# Fitting an antibody to an acyl carrier protein

A glutamate at the end of a short helix met a histidine, a valine and a lysine from the antibody's light chain. It belonged to the target, an acyl carrier protein from Alphaproteobacteria, and lay in a site that mixed acidic and hydrophobic side chains.

Target sequence: MTNKVEDIEREILDLLAKQLPEGTQVSAEMRIARDLGLDSVGIMDFVMDIEDRFDISIPLDLIAELETVADLCTAARDLLKGAR

Starting antibody Fv: VH: DVQLQESGPSLVKPSQTLSLTCSVTGDSRTILFISWIRKFPGNRLEYMGYVLSEIYINYNPSLKSRISITRDTSKNQYYLDLNSVTTEDTATYYCANGGGRYWGQGTLVTVSA VL: DIVLTQSPATLSVTPGNSVSLSCRASQSVQGFLHWYQQKSHESPRLLIKFASELESGIPSRFSGSGSGTDFTLSINSVETEDFGMYFCQQVLKQPKTFGGGTKLEIK

This is the structural model for those sequences.
């Protein structure tokens, strides 16, 4: 079936929207620390949702490198390719 | 818009503890992780470690027995302590956000008798 | 530790010409490599993240490519403000490590 790599941004944005109040517009340009309205626990829950959806592991050391949701999408895409 | 600035002594004697402060001003909400990086004479950069909140901390294994990175959220300040320094710890020390977009100016610390 | 070997150590160039800087990793870092510029008496400046993503505010004459162990930073039509040190950094494996740097200088 279709490789999840091509759909990653859309699916990550869908997961993010579930974490936020209804009607909140989400975009890949949002900054993880500033724009999501989540505390560090909420951010880690969001990352866990991504890990579960794509069956990947995103270590905390790598999360530290991410500024935007787009960065997270790139990281998830690269990790998924490396996992096969 | 965020600004980071390192402060602390510029001269430390061997065997003492080097203590530095990273002050965050401006939109501190853009900062989730603070990292410490140092640059030795000769342009070698070393990642020292990071802190997220007060809960998640990671150190370079080469420094693990000597390093402590902590945070005071009430002051928007982050701290680096490096114990038992030697002349090999002479370097310019930087704090940066996790993604590397924002860096302090750096502060040169010389370890000398 | 993952060793990043940058080459050449020094690269002399006349402004207006294009250059490529190499970073080679001792083992695969996938796409998890960043490029920094550092001029004398300044802090490092992030140029490229995740091998190929241009950081906001960085001129489009900078670009990055590569995956795995071999990475390239390209500067099209070098300008005088581009002279300085360039470092690669891998962020996949602990400890995070930097390359030894390439000095870009005027010919």
């Amino acid at each position: 079936m279709t490789n999840k790599v091509e759909d990653i941004e859309r699916e990550i944005l869908d997961l993010l929207a579930k974490q936020l109040p209804e009607g909140t517009q989400v975009s890949a340009e949002m900054r993880i620390a500033r724009d999501l309205g989540l505390d560090s626990v909420g951010i880690m829950d969001f990352v866990m949702d991504i890990e579960d959806r794509f069956d990947i592991s995103i270590p905390l050391d790598l999360i530290a490198e991410l500024e935007t949701v787009a960065d997270l999408c790139t990281a998830a895409r690269d990790l998924l390719k490396g996992a096969r | 818009d965020v600004q980071l600035q390192e402060s602390g002594p510029s001269l430390v004697k061997p065997s003492q503890t080097l203590s530095l402060t990273c002050s965050v001003t401006g939109d501190s909400r853009t900062i989730l992780f603070i990292s410490w990086i140092r640059k030795f004479p000769g342009n070698r950069l070393e990642y020292m470690g990071y802190v997220l909140s007060e809960i998640y901390i990671n150190y370079n294994p080469s420094l693990k027995s000597r390093i402590s990175i902590t945070r005071d959220t009430s002051k928007n300040q982050y701290y680096l302590d490096l114990n038992s320094v030697t002349t090999e710890d002479t370097a310019t020390y930087y704090c940066a956000n996790g993604g590397g977009r924002y860096w302090g100016q750096g502060t040169l610390v010389t370890v000398s008798a | 530790d993952i060793v990043l070997t940058q080459s050449p150590a020094t690269l002399s160039v006349t402004p207006g010409n294009s250059v490529s800087l190499s970073c080679r990793a001792s083992q695969s870092v996938q796409g998890f490599l960043h490029w920094y510029q550092q001029k004398s008496h300044e802090s490092p400046r992030l140029l490229i993240k995740f091998a190929s993503e241009l950081e906001s505010g960085i001129p489009s004459r900078f670009s990055g490519s590569g995956s795995g162990t071999d990475f390239t930073l390209s500067i099209n039509s070098v300008e005088t403000e581009d002279f300085g040190m360039y470092f690669c950094q891998q962020v996949l494996k602990q400890p995070k490590t930097f390359g030894g740097g390439t000095k870009l200088e005027i010919k």

Nothing was measured in a laboratory: all structures and outcomes were computed predictions. H: and L: mark heavy- and light-chain residues, numbered sequentially along each chain, and target residues have no prefix. Each trial mutated the best design so far, the template, and was compared with it.

## Trial 1: H:Y56R and H:G99S

H:Tyr56 in CDR-H2 lay against Leu60, and H:Gly99 in CDR-H3 made a backbone hydrogen bond with Ala64. The pair was a large loss for predicted binding. The variant had no reliable docked position, so contacts could not explain the result.

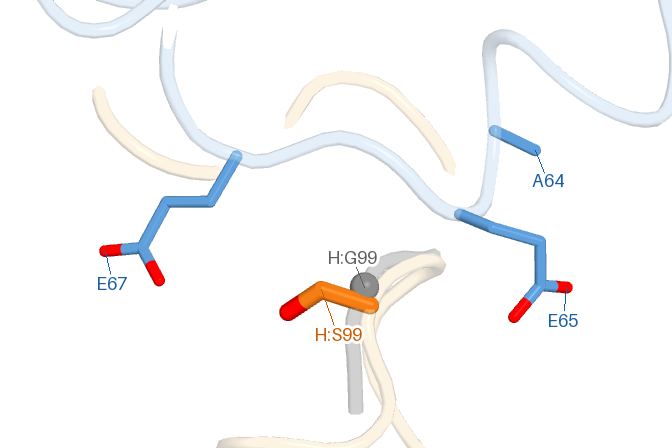
H:G99S is shown near Ala64, Glu65 and Glu67, with the old residue gray, the new one orange and the target's residues blue. The close-ups each come from a single predicted structure, whose polar contacts are dashed; only those that persist from model to model count as bonds in the text.

## Trial 2: H:G99Y and L:K96R

H:Gly99 bonded to Ala64, while L:Lys96 in CDR-L3 formed a salt bridge with Glu65 and hydrogen-bonded to the Asp61 backbone. With these mutations, modelled binding suffered badly. No convincing complex emerged. Arginine kept the charge, but either larger side chain may have crowded the site.

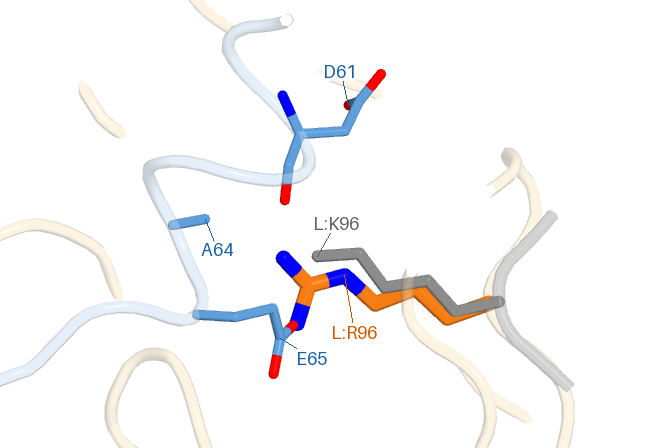
L:K96R is overlaid on the template's pose beside Asp61, Ala64 and Glu65.

## Trial 3: H:T30S and L:Q94S

H:Thr30 in CDR-H1 rested on Arg34, and L:Gln94 in CDR-L3 hydrogen-bonded to Asp61. The binder bearing both serines was predicted to stick better, and it became the template.

Each serine only grazed the target. However, H:Asn58 gained a hydrogen bond to Asp61, and the framework residue L:Lys49 a salt bridge with Glu67. Shorter side chains may have let other residues settle closer.

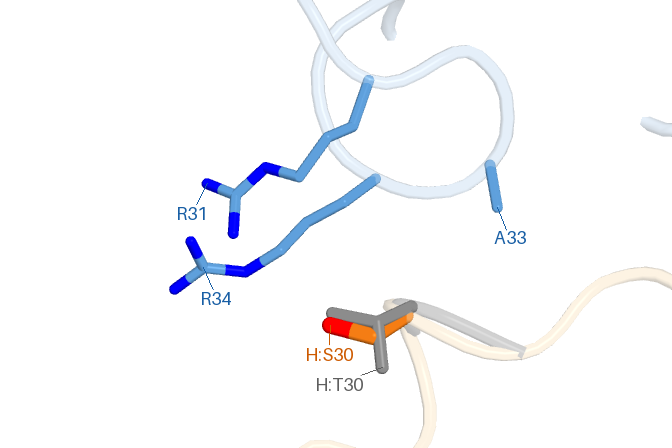
H:T30S appears with Arg31, Ala33 and Arg34.

## Trial 4: H:G99A and L:Q30L

H:Gly99 held the Ala64 backbone, and L:Gln30 in CDR-L1 brushed Asp78, Leu79 and Gly82. With both mutations, the complex was expected to be about as stable as before, so the template stayed.

Alanine preserved the backbone bond and touched Glu67, and leucine leaned on Gly82. The loss of the bridge from L:Lys49 to Glu67 perhaps offset this added packing.

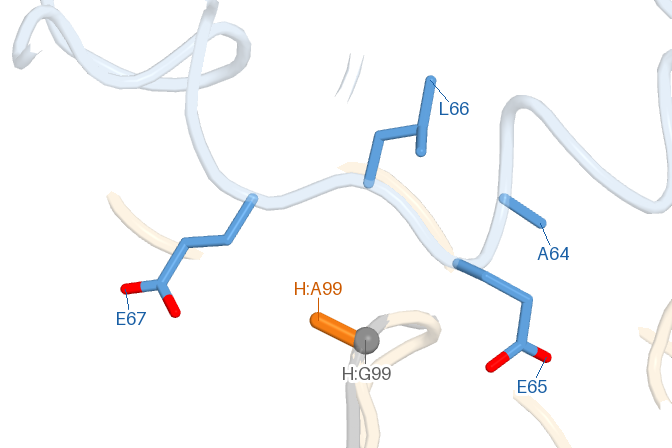
H:G99A is drawn with Ala64, Glu65, Leu66 and Glu67.

## Trial 5: H:S53D and H:Y56R

In CDR-H2, H:Ser53 skimmed Ser40, while H:Tyr56 by now covered both Met44 and Leu60. In silico, the variant's affinity improved, and both mutations were carried forward.

The contacts hardly changed and did not explain the gain. Aspartate remained at the edge of Ser40, and arginine, whose long hydrocarbon stem can pack against hydrophobic residues, still lay on Met44 and Leu60.

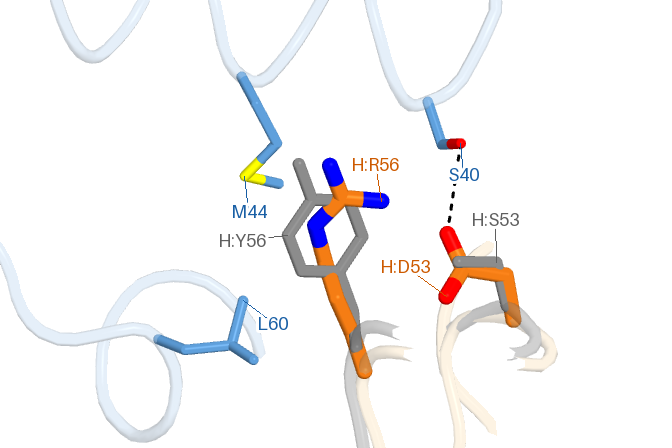
H:Y56R and H:S53D are shown with Ser40, Met44 and Leu60.

## Trial 6: H:N58K and H:G99S

H:Asn58 in CDR-H2 hydrogen-bonded to Asp61, and H:Gly99 to Ala64. Predicted binding improved with this pair, making it the new template.

Lysine formed a salt bridge with Asp61. Serine kept the backbone bond and added a hydrogen bond to Glu67, as did nearby H:Asn97. Better partners for these carboxylates probably helped, although neither mutation was tested alone. The template now carried both mutations from trial 1, which suggested that their effects depended on the surrounding sequence.

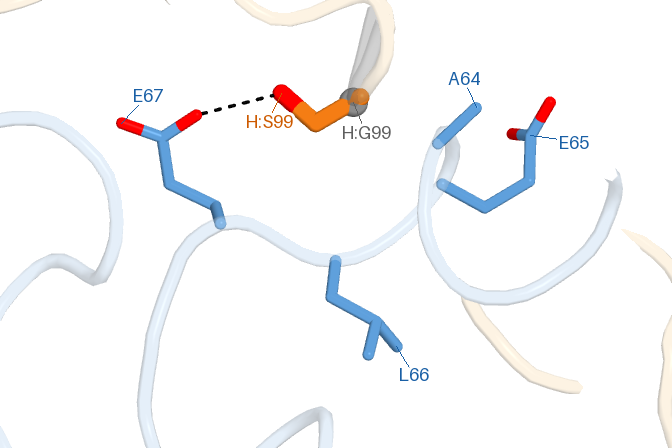
H:G99S is pictured with Ala64, Glu65, Leu66 and Glu67.

## Trial 7: H:G98P and H:R101I

In CDR-H3, H:Gly98 lightly touched Ala64 and Glu65, and H:Arg101 formed a salt bridge with Glu67, close to the like-charged Arg31. These mutations were a major predicted loss for binding. The variant could not be placed with confidence. Isoleucine could not pair with Glu67, and proline may have distorted the loop.

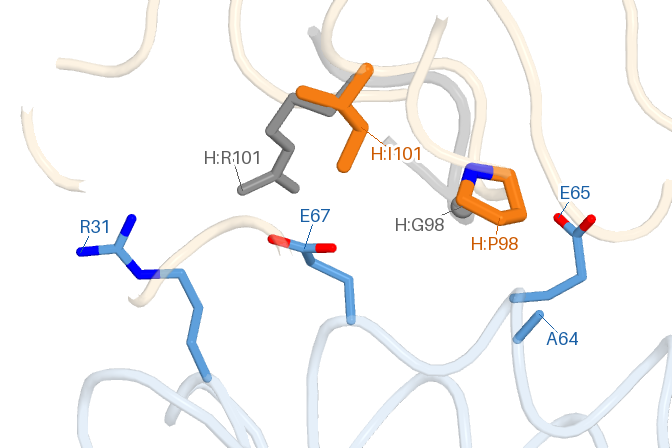
H:R101I and H:G98P appear with Arg31, Ala64, Glu65 and Glu67.

## Trial 8: H:S99T and H:R101D

H:Ser99 and H:Arg101 both engaged Glu67, by a hydrogen bond and a salt bridge respectively. Here, computed binding suffered severely.

Threonine kept the Ala64 bond and packed more widely, but neither it nor H:Asn97 hydrogen-bonded to Glu67. Aspartate brought a negative charge beside that glutamate. Repulsion and lost bonds likely outweighed the returning bridge from L:Lys49.

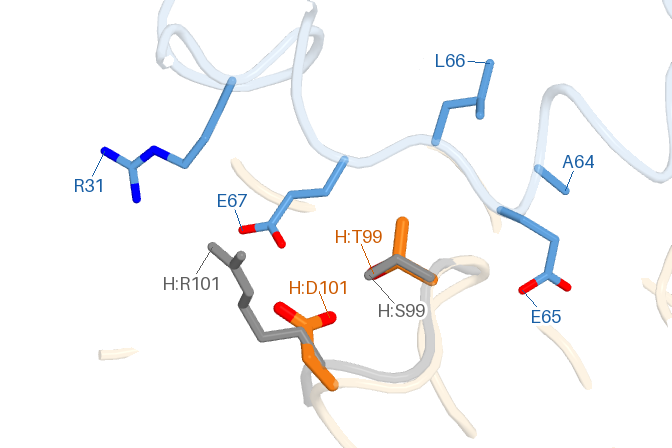
H:S99T and H:R101D are drawn with Arg31, Ala64, Glu65, Leu66 and Glu67.

## Trial 9: H:L32I and L:G31D

H:Leu32 in CDR-H1 nestled against Ala33 and Ile43, and L:Gly31 in CDR-L1 just reached Asp78. The mutated binder was predicted to stick far worse than the template. Its placement was uncertain, leaving only inference: the new aspartate may have repelled Asp78, or isoleucine's branching near the backbone may have fitted poorly.

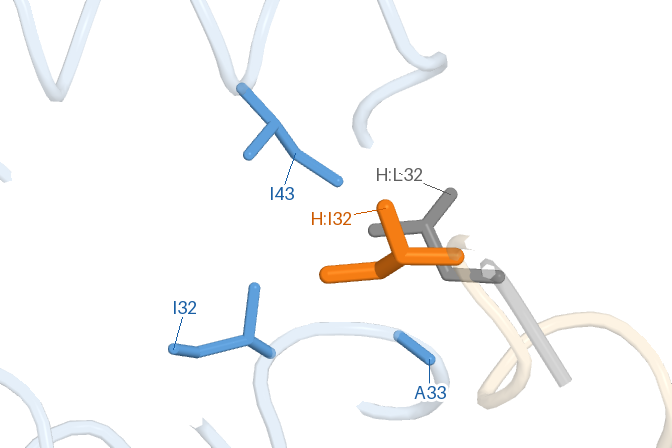
H:L32I is superimposed on the template's pose near Ile32, Ala33 and Ile43.

## Trial 10: H:N97Y and H:G98Y

H:Asn97 hydrogen-bonded to Glu67, and H:Gly98 skirted Ala64 and Glu65. With tyrosine at both positions, the complex was expected to be much less stable.

H:Tyr97 made no lasting contact, while H:Tyr98 lay on Leu66 and Glu67. Farther away, H:Leu32 left Ile43, H:Leu52 left Ser40, and H:Asp53 lost a hydrogen bond it had acquired with Ser40. The bulky rings may have shifted the heavy chain.

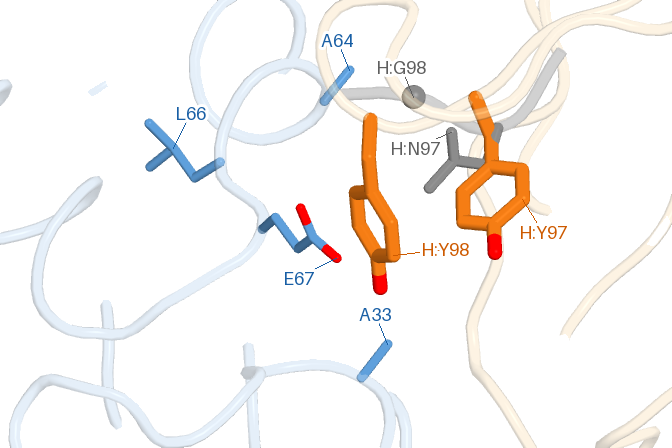
H:G98Y and H:N97Y are shown with Ala33, Ala64, Leu66 and Glu67.

## Trial 11: H:S30V and L:F32L

H:Ser30 sat loosely by Arg31, Ala33 and Arg34, while L:Phe32 in CDR-L1 spanned Leu62, Ala75, Asp78 and Leu79. In silico, affinity declined relative to the template.

Valine packed against Arg34, but leucine reached only Leu62 and Asp78. This largely hydrophobic patch may have needed the broad aromatic ring.

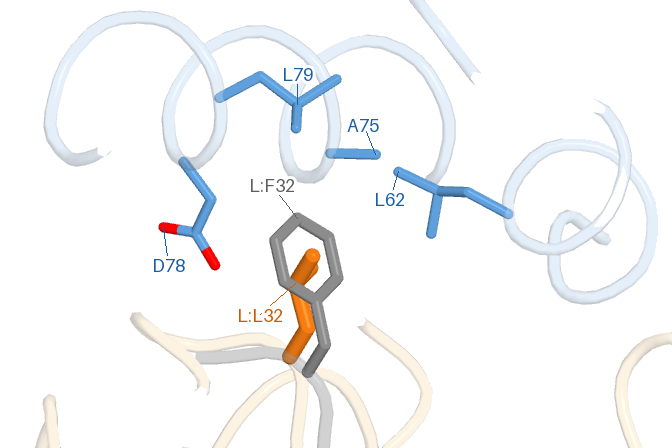
L:F32L appears with Leu62, Ala75, Asp78 and Leu79.

## Trial 12: H:S30V and H:L32P

H:Ser30 was marginally in contact around Arg34, and H:Leu32 rested on Ala33 and Ile43. Modelled binding worsened sharply with this pair.

Valine had no persistent contact this time, and proline retained leucine's partners. The contacts did not account for so large a drop, though proline may have strained CDR-H1.

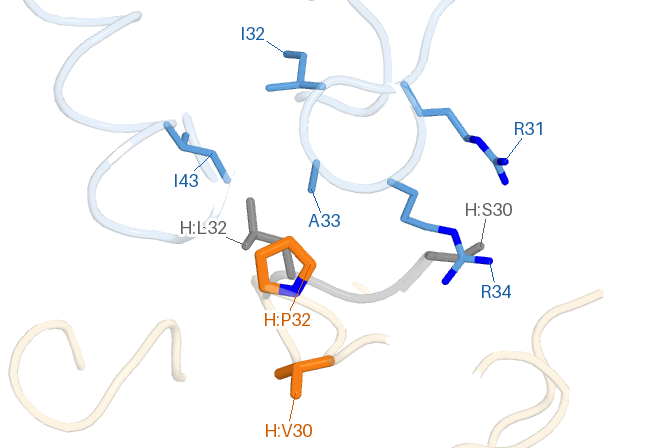
H:L32P and H:S30V are pictured with Arg31, Ile32, Ala33, Arg34 and Ile43.

## Trial 13: H:S99D and H:R101L

H:Ser99 bonded to Ala64 and Glu67, and H:Arg101 paired with the same glutamate. The combination was a large loss for predicted binding. No dependable binding mode was found. Adding an acid near Glu67 while removing its positive partner was a plausible cause.

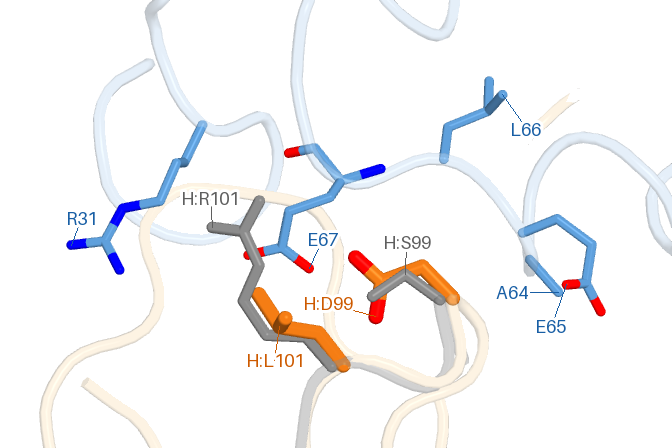
H:S99D and H:R101L are overlaid on the template's pose with Arg31, Ala64, Glu65, Leu66 and Glu67.

## Trial 14: H:D27R and L:F50L

H:Asp27 in CDR-H1 formed a salt bridge with Arg34, and L:Phe50 in CDR-L2 covered Leu66, Asp71 and Thr74. With these mutations, computed binding suffered greatly. The variant did not dock convincingly. Arginine may have repelled Arg34, and leucine offered less surface than the ring.

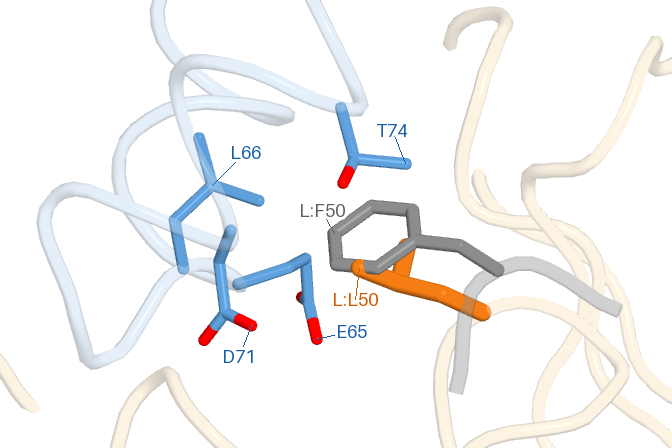
L:F50L is drawn with Glu65, Leu66, Asp71 and Thr74.

## Trial 15: H:I57Y and H:G100L

Neither H:Ile57 in CDR-H2 nor H:Gly100 in CDR-H3 touched the target consistently. The binder bearing both mutations was predicted to stick less well than the template.

Tyrosine grazed Leu60, and leucine found no steady partner. H:Asp53 lost its bond to Ser40 and L:Phe50 slipped off Leu66, suggesting an indirect effect through loop shape.

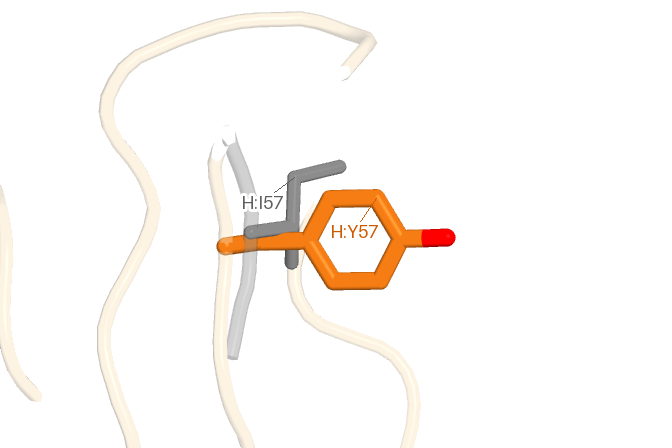
H:I57Y is shown with no target residue near enough to draw.

## Trial 16: H:D27Y and H:S99D

H:Asp27 paired with Arg34, and H:Ser99 bonded to Ala64 and Glu67. With both replaced, the complex was expected to be far less stable. No trustworthy arrangement emerged. Tyrosine could not form the salt bridge, and aspartate may again have repelled Glu67.

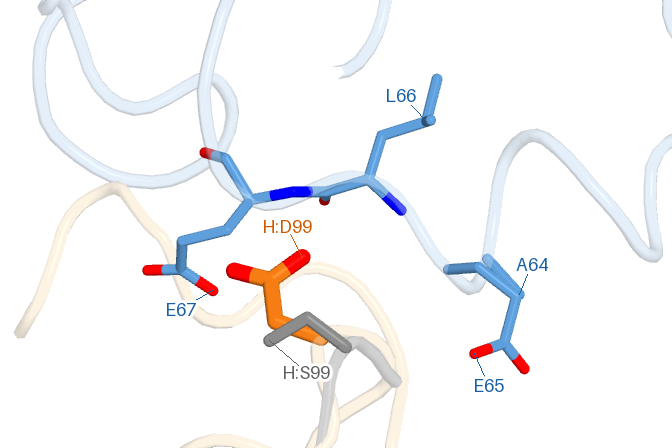
H:S99D is superimposed on the template's pose beside Ala64, Glu65, Leu66 and Glu67.

## Trial 17: H:S30T and H:R56Y

These mutations restored starting residues where H:Ser30 brushed Arg31, Ala33 and Arg34 and H:Arg56 lay across Met44 and Leu60. In silico, the variant's affinity fell below the template's.

Threonine returned to Arg34, while tyrosine touched only Leu60. Losing Met44 may have mattered, but tyrosine had reached it in an earlier template, so the cause remained uncertain.

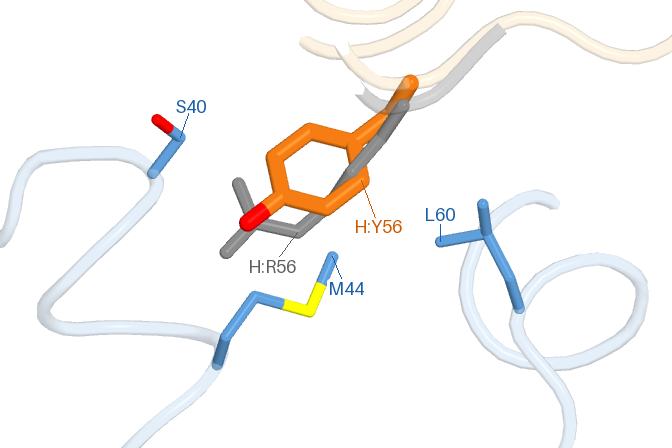
H:R56Y appears with Ser40, Met44 and Leu60.

## What the target wanted from a binder

The best design came from trial 6 and carried H:T30S, H:S53D, H:Y56R, H:N58K, H:G99S and L:Q94S. It had a confidently modelled interface and was predicted to bind far better than the starting antibody.

Final Fv: VH: DVQLQESGPSLVKPSQTLSLTCSVTGDSRSILFISWIRKFPGNRLEYMGYVLDEIRIKYNPSLKSRISITRDTSKNQYYLDLNSVTTEDTATYYCANGSGRYWGQGTLVTVSA VL: DIVLTQSPATLSVTPGNSVSLSCRASQSVQGFLHWYQQKSHESPRLLIKFASELESGIPSRFSGSGSGTDFTLSINSVETEDFGMYFCQQVLKSPKTFGGGTKLEIK

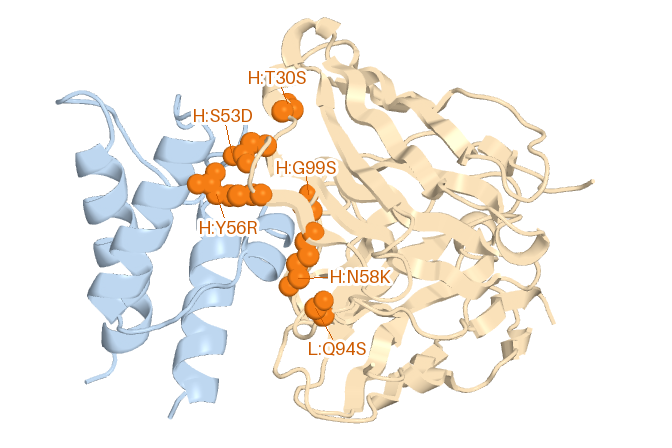
The whole final complex is shown with the target pale blue, the binder pale orange and the side chains that differ from the start as orange spheres.

Since mutations came in pairs, preferences at single positions were inferences. The predictions favored positive charges and hydrogen-bond donors facing the target's acids: H:Lys58 and H:Tyr50 at Asp61, L:Lys96 and L:His34 at Glu65, H:Arg101, H:Asn97 and H:Ser99 at Glu67, and L:Lys49 at Asp71. Arg34 called for the opposite charge, supplied by H:Asp27.

The hydrophobic surfaces were covered by the aromatic rings of L:Phe32, L:Phe50 and H:Phe33, with H:Leu32 on Ile43 and H:Arg56 across Met44 and Leu60. Small residues were favored at H:30, L:94 and H:98 to H:100, with the H:99 backbone bonded to Ala64.

The predictions argued against acids near Glu67 or Asp78, removing the charges of H:Asp27 or H:Arg101, shrinking the light-chain phenylalanines, and placing proline or bulky side chains at the CDR-H3 glycines.